# Tuning an antibody interface against a DUF503 protein

The target is a DUF503 domain-containing protein from Chloroflexota.

Target sequence: MTTVGLLTIELYVPGVTSLKEKRGIVKPLIARVRNQFNVSVAEVEDQDQLGHTVLAVAAVSASPDYVHGLLTRVAESLADWRLDAELVDYQIDLL

Starting antibody Fv, with heavy (HC) and light (LC) chains each numbered sequentially: VH: QVQLQHSGGGLEQPGGSLRISCAASGFDFRVSMMSWVRQAPGKGLQWVSTIIIQSGRTHYADSVRGRFTVSRDTSKNMVYLQMNSLRVEDTALYYCVKVQHRLSFWGQGTLVTVSS VL: DIQMTQSPATLSVSPGETVTLSCRASQSIRKLLAWYRHKAGQAPMILVSGASNLASGAPARFSGSGYGTEFTLTITSLQSEDFAVYYCLQRDLFPWTFGQGTKVEVK

This is the structural model for those sequences.
């Protein structure tokens, strides 16, 4: 059985005055998630909005418990990291 | 399930103080944005304040800045609104709100009455 | 502060009609506008976010549009639960501000 999971992350990005500055905060965060976890990650909404963005993280496995556990660890790591962006919500969905 | 439970409302005199509280469950409180929204009798909705739980960053409506303080206790999953120098126009039903990108979740509200 | 002005203040209509509510911002809020339905005795319910995105759980008869300063909410085929007060909220800039509301009542 194949399970796909989706973690949706909302970020508040205070103090930026351009999309270039925003990307300078968001891109390293995406890279860090990608480097630390076996997941796909991308900015999926509000890319053209200052101060806010939405990331999505996807994982696949034969085990629903593994997928949920992996995405939970990603969310918990983001909550614990000291970031230039502020996490304001996340949601995990098994598809 | 997101659950927001209110406490601490009541009657106070102008110039007095009152603290209202919101207990949160059913989501990762550490990574949330929480707001207070109020509705005075016969009036519309008014945003009061927002706190970003992770950072503690706060924002206030002009009408309450300097008198109200929003805070949180992550060990207890609580949001507080400390209301000082109360005025009659602060009389309202106060809602605790979990704000999301495409959704919002509202508590049932707690009534604060300010009258002499 | 950004002022949000709703029109009309009151709308008297019959069930099954289609209505359009308006919300105007005093400066551009891009698409950062939400619509709420508020029935007496209940907490407000979000219907639309980002000007045009139907909220999960909101009925399909609701649709929103707009960008900048002018926004609309359309309700097709009004149901009994739609006789309520509707608010727009801008979340582009703190302090966040609601419009004053549009009351939709039965004719």
């Amino acid at each position: 059985m194949t399970t796909v999971g989706l973690l949706t992350i909302e970020l508040y990005v205070p103090g930026v005055t351009s999309l270039k500055e925003k990307r300078g905060i968001v891109k390293p965060l995406i890279a860090r998630v990608r480097n630390q976890f076996n997941v796909s990650v991308a900015e999926v909404e509000d890319q053209d909005q200052l101060g806010h963005t939405v990331l999505a993280v996807a994982a696949v496995s034969a085990s629903p418990d593994y997928v949920h556990g992996l995405l939970t660890r990603v969310a918990e790591s983001l909550a614990d990291w000291r970031l230039d962006a502020e996490l304001v919500d996340y949601q995990i969905d098994l598809l | 399930q997101v659950q927001l439970q209110h406490s601490g409302g009541g009657l106070e005199q102008p110039g007095g103080s009152l603290r209202i509280s919101c207990a949160a469950s059913g989501f990762d409180f550490r990574v949330s944005m929480m707001s207070w929204v109020r509705q005075a009798p016969g009036k519309g909705l008014q945003w009061v304040s927002t706190i970003i739980i992770q950072s503690g960053r706060t924002h206030y409506a002009d009408s309450v800045r300097g008198r109200f303080t929003v805070s949180r206790d992550t060990s207890k999953n609580m949001v507080y609104l400390q209301m000082n120098s109360l005025r009659v126009e602060d009389t309202a039903l106060y809602y605790c709100v979990k704000v999301q990108h495409r959704l919002s979740f509202w508590g049932q509200g707690t009534l604060v009455t300010v009258s002499s | 502060d950004i002022q949000m002005t709703q029109s009309p203040a009151t709308l008297s209509v019959s069930p099954g009609e289609t209505v359009t509510l308006s919300c105007r911002a005093s400066q551009s809020i891009r698409k950062l506008l939400a619509w709420y339905r508020h029935k007496a005795g209940q907490a407000p319910m979000i219907l639309v976010s980002g000007a045009s995105n139907l909220a999960s759980g909101a009925p399909a008869r609701f649709s929103g549009s707009g960008y900048g300063t002018e926004f609309t909410l359309t309700i097709t085929s009004l149901q009994s639960e739609d006789f309520a007060v509707y608010y727009c909220l801008q979340r582009d800039l703190f302090p966040w501000t609601f419009g004053q509301g549009t009351k939709v009542e039965v004719k």

Nothing here is measured: every structure and every effect on binding is a prediction.

## Step 1: HC R57->W, HC H59->P and LC L32->V

This triple mutant is predicted to reduce affinity, so the starting design remains our template, the best so far. In CDR-H2, HC R57 lies against target P14 and forms a salt bridge with E86, while HC H59 grazes Y12. LC L32, in CDR-L1, touches target Q49. Tryptophan cannot replace the charge pair, but the variant has no reliable pose and no single mutation can be blamed.

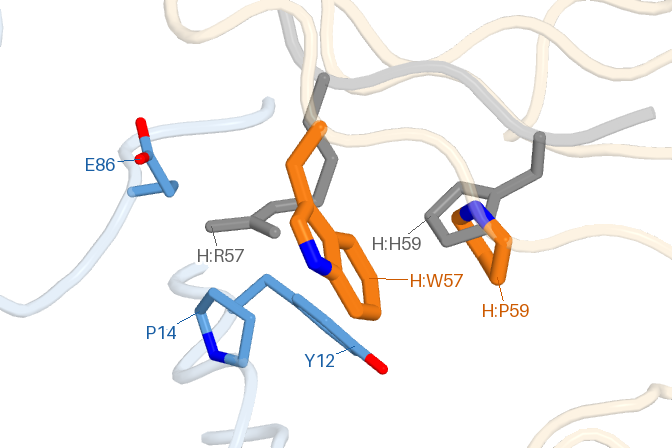
HC R57->W and H59->P near target Y12, P14 and E86, with old side chains in gray, new ones in orange and target residues in blue. The close-ups each come from a single predicted structure, whose polar contacts are dashed; a bond that most other predictions lack is treated as absent in the text.

## Step 2: HC H101->S

Built from the template, the HC H101->S variant is expected to be the weaker binder and is dropped. This CDR-H3 histidine hydrogen-bonds to target E45, bonds to E10 through its backbone, and rests on E10, H52 and V54. Serine may be too small here, though without a trustworthy pose the cause stays open.

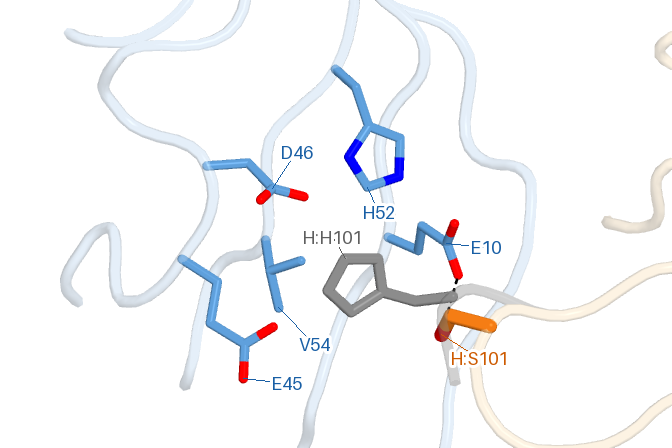
HC H101->S with target E10, E45, H52 and V54.

## Step 3: HC V31->F

The modelled effect of HC V31->F is favorable, making this the new template. In CDR-H1, valine touches target A79, L87, D89 and Y90. Phenylalanine gives up the packing on D89 and keeps the rest, while neighboring HC R30 gains a salt bridge with target E76. The larger ring probably suits this greasy patch between helix and strand.

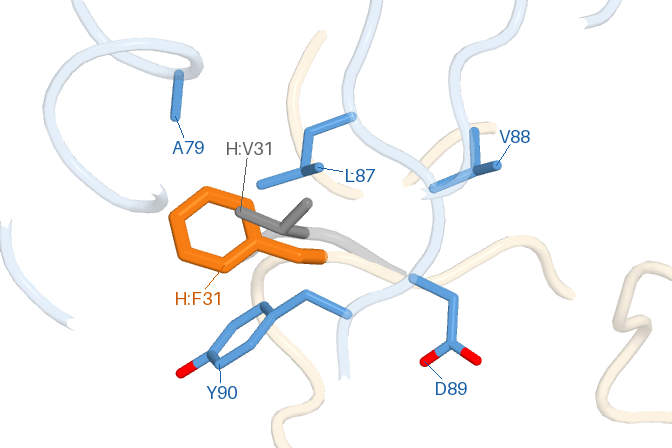
HC V31->F among target A79, L87, D89 and Y90.

## Step 4: HC Q54->N

Set against the template, HC Q54->N is about indistinguishable in predicted binding and is not adopted. The CDR-H2 glutamine leans on target A79 and hydrogen-bonds to the backbones of A79 and L87. The shorter asparagine keeps only the bond to A79, which appears to be enough.

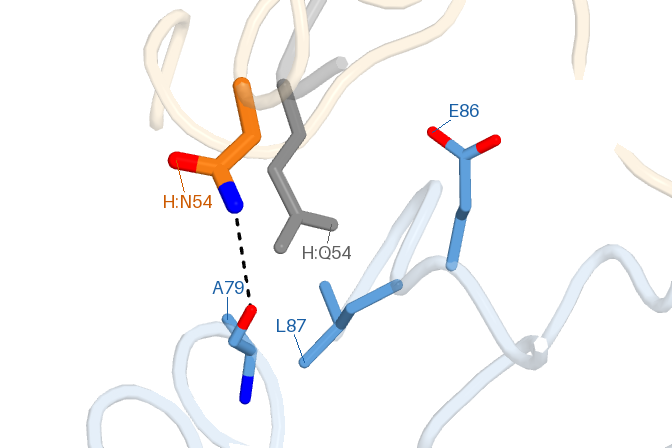
HC Q54->N beside target A79 and L87.

## Step 5: HC Q54->F

Relative to the template, HC Q54->F makes the computed interaction much weaker, so glutamine stays. The ring touches target A79 but cannot form either backbone hydrogen bond. Elsewhere, HC F31 picks up target E76, while HC R57 loses P14 and HC H101 loses V54. A bulky group without an amide seems to unsettle the wider interface.

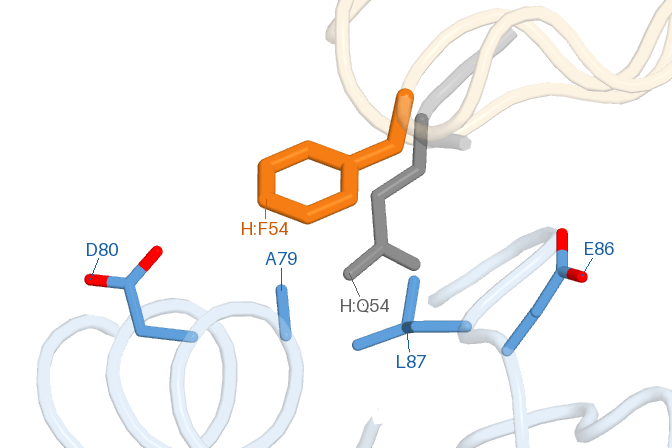
HC Q54->F with target A79, D80, E86 and L87.

## Step 6: HC S32->W

We can class HC S32->W as strongly affinity-reducing in the prediction, and it is discarded. This CDR-H1 serine only brushes target L87 and V88. The variant has no dependable pose, but tryptophan plausibly finds too little room so close to the target strand.

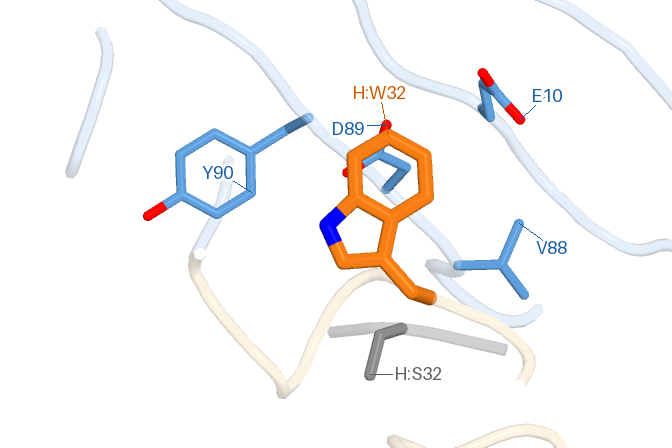
HC S32->W laid onto the template's pose, near target V88, D89 and Y90.

## Step 7: HC S55->D

The HC S55->D variant is predicted to be by far the weaker binder, leaving the template unchanged. In CDR-H2, serine sits against target E86 and hydrogen-bonds to it. No convincing pose emerges for the mutant, but swapping a hydrogen-bond donor for a negative charge beside glutamate likely causes repulsion.

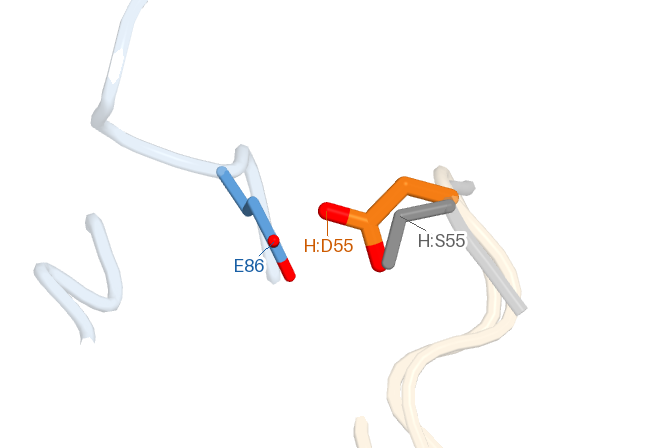
HC S55->D laid onto the template's pose, next to target E86.

## Step 8: HC Q100->R

For binding, HC Q100->R is computed to be favorable, and it joins the template. The CDR-H3 glutamine simply rests against target D89. Arginine keeps that contact and adds a salt bridge to D89 and a hydrogen bond to Q91, while HC H101 now packs against target E45. A long, positive side chain looks well matched to this acidic spot.

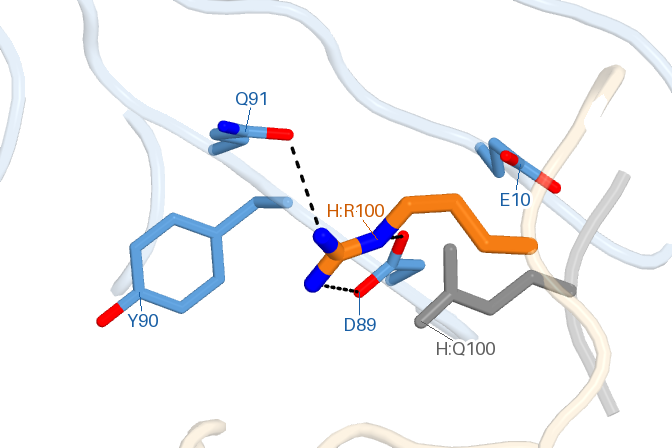
HC Q100->R with target D89 and Q91.

## Step 9: HC I52->T, HC S55->A and HC R102->G

Compared with the template, this variant's predicted binding is far inferior, and none of it is kept. HC I52, in CDR-H2, covers target Y12, E86 and V88. HC S55 bonds to target E86, and HC R102, in CDR-H3, pairs with E45. The mutations remove hydrophobic bulk, a hydroxyl and a charge together, and with no reliable pose we cannot rank those losses.

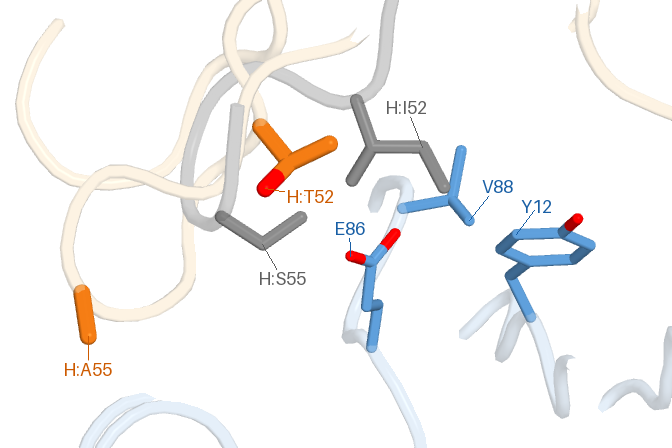
HC I52->T and S55->A near target Y12, E86 and V88.

## Step 10: HC R100->Y

HC R100->Y weakens the modelled interaction, so arginine stays. Tyrosine still touches target D89, but the salt bridge and the bond to Q91 disappear. HC M33 also loses a backbone hydrogen bond with target V88, and HC H101 stops packing on E10 and E45. Like the earlier glutamine, tyrosine suggests that contact without charge is worth less here.

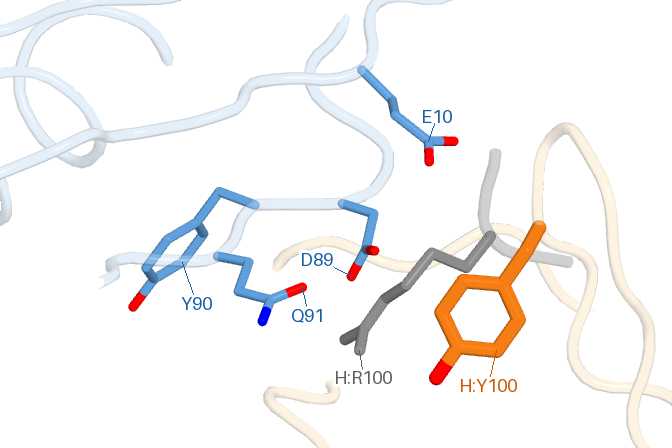
HC R100->Y with target E10, D89 and Q91.

## Step 11: HC H101->N

The prediction classes HC H101->N as roughly affinity-neutral, and the template keeps histidine. That residue now packs against target E10, E45, D46 and V54 and hydrogen-bonds to E45 and D46. Asparagine retains only the backbone bond to E10. The contacts do not explain why this is tolerated when serine was not.

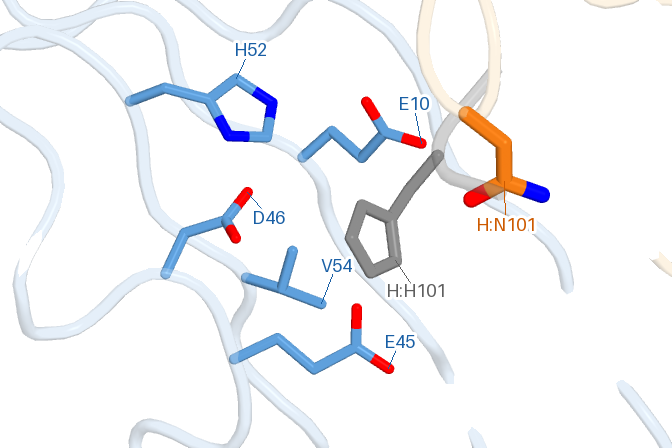
HC H101->N with target E10, E45, D46 and V54.

## Step 12: HC D28->I, HC S55->E and HC R100->G

This variant is expected to bind much more weakly than the template and is set aside. HC D28, in CDR-H1, touches and hydrogen-bonds to target Y90. Isoleucine cannot make that bond, glutamate at HC 55 would bring another acid to target E86, and glycine at HC 100 cannot reach D89 or Q91 as arginine does. Any of these could contribute, and there is no credible pose to check.

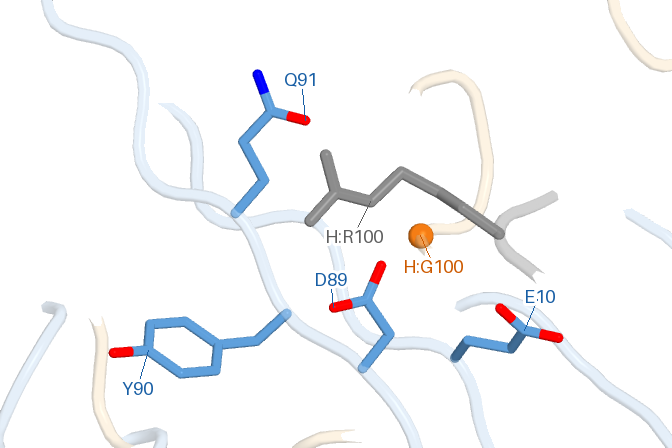
HC R100->G near target D89 and Q91.

## Step 13: HC S32->K

The computed effect of HC S32->K is strongly unfavorable, so serine remains. Its light contact with target L87 and V88 gives way to an uncertain pose, even though acidic D89 is nearby. With both lysine and tryptophan faring badly, lack of space is the simplest inference.

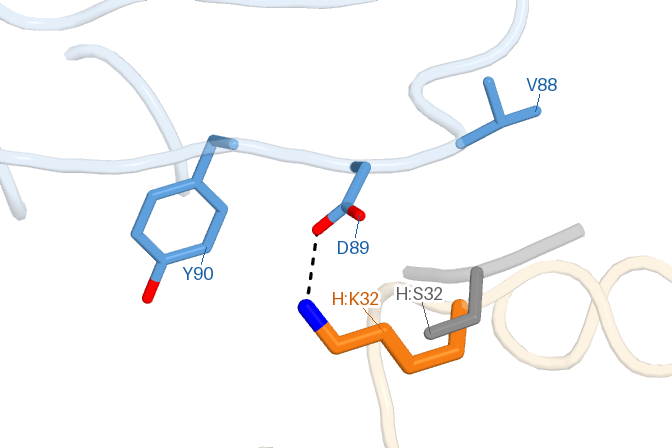
HC S32->K beside target V88, D89 and Y90.

## Step 14: HC F31->M, LC L32->F and LC F94->Y

Against the template, predicted binding is far inferior, and all three mutations are dropped. HC F31 nestles against target A79, L87 and Y90, with a backbone hydrogen bond to D89. LC L32 meets target Q49, and LC F94, in CDR-L3, meets Y12. Losing a ring, adding bulk or adding a hydroxyl could each spoil the fit, but the variant gives no firm pose to tell them apart.

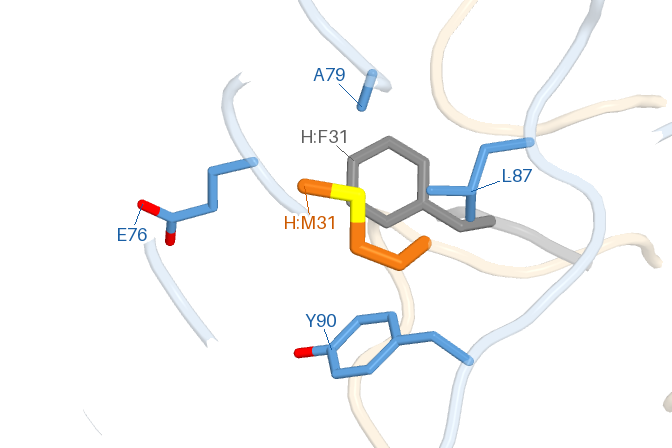
HC F31->M with target A79, L87 and Y90.

## Step 15: HC H101->R, LC R30->K and LC D92->N

Together, these mutations strengthen the predicted interaction and form the new template. HC R101 keeps the backbone bond and packing with target E10 and forms a salt bridge with E45, giving up histidine's contacts with D46 and V54. In CDR-L1, LC R30 bonds to the backbone of target D48, which lysine only grazes. LC 92, in CDR-L3, makes no lasting contact either way. The salt bridge and the removal of a negative charge could both suit this acidic surface, but neither is tested alone.

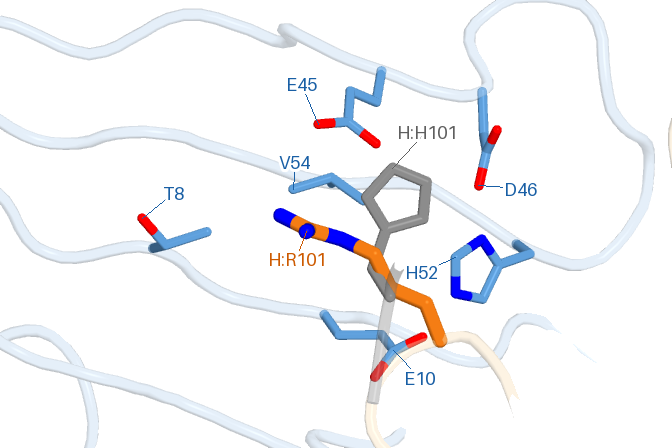
HC H101->R with target E10, E45, D46 and V54.

## Step 16: LC F94->L

LC F94->L comes out about affinity-neutral in the model and is not carried forward. Phenylalanine packs against target Y12, whereas leucine scarcely reaches it. HC R102 gains a salt bridge with target D46, which may offset the loss.

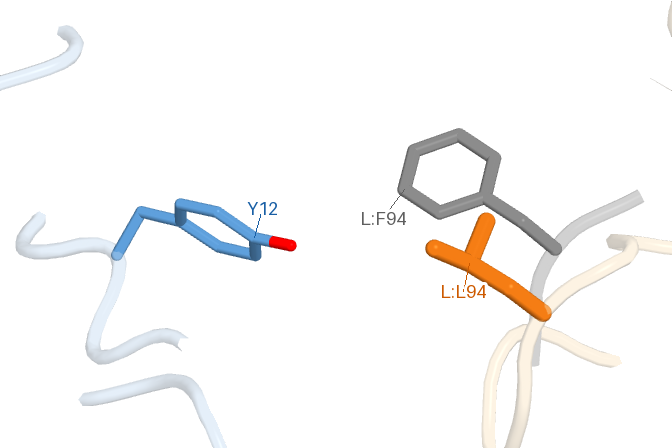
LC F94->L next to target Y12.

## Step 17: HC Q54->N

On the updated template, HC Q54->N is predicted to be neither clearly stronger nor weaker, so glutamine stays. By now it only skims target A79 and D80, and asparagine skims A79. Little contact is at stake, which fits the unchanged outcome.

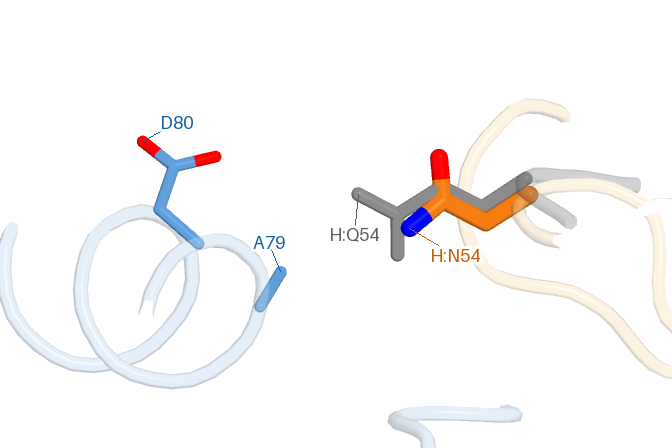
HC Q54->N near target A79 and D80.

## The resulting design

The best design is the template from step 15, carrying HC V31->F, Q100->R and H101->R with LC R30->K and D92->N. It has a confidently modelled interface and is predicted to bind far better than the start.

Final sequence: VH: QVQLQHSGGGLEQPGGSLRISCAASGFDFRFSMMSWVRQAPGKGLQWVSTIIIQSGRTHYADSVRGRFTVSRDTSKNMVYLQMNSLRVEDTALYYCVKVRRRLSFWGQGTLVTVSS VL: DIQMTQSPATLSVSPGETVTLSCRASQSIKKLLAWYRHKAGQAPMILVSGASNLASGAPARFSGSGYGTEFTLTITSLQSEDFAVYYCLQRNLFPWTFGQGTKVEVK

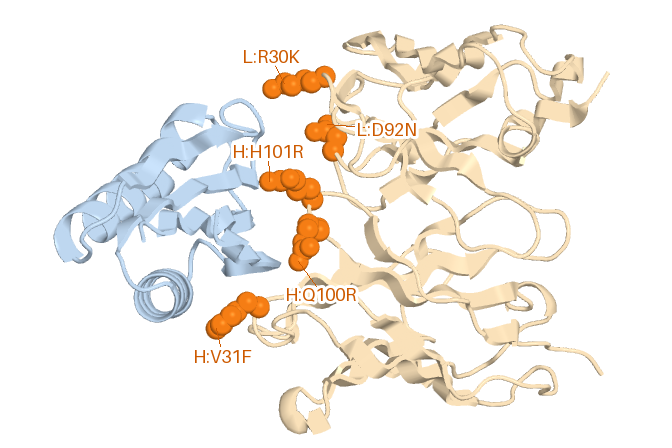
The final complex, with the target in pale blue, the binder in pale orange and side chains that differ from the start as orange spheres.

## What this target wants

The predictions favor a heavy chain that grips the target strand from E86 to Y90. An aromatic ring at HC 31 suits target A79, L87 and Y90, while hydrophobic HC M33 and I52 cover Y12 and V88. HC F31 and M33 also hydrogen-bond to the strand, backbone to backbone.

Around this core, the models favor positive charges facing the target's acids: HC K98 and R100 at D89, HC R57 at E86, HC R30 at E76 and HC R101 at E45. The evidence is clearest for R100, since HC 101 also tolerates asparagine. HC S55 and D28 supply hydrogen bonds to target E86 and Y90, and LC L32 and F94 add packing on Q49 and Y12.

The predictions argue for a small residue at HC 32, a hydrogen-bond donor at HC 55 and an amide at HC 54. They argue against bulk at HC 32, an acid facing target E86, phenylalanine at HC 54, serine at HC 101 and giving up the charge at HC 100.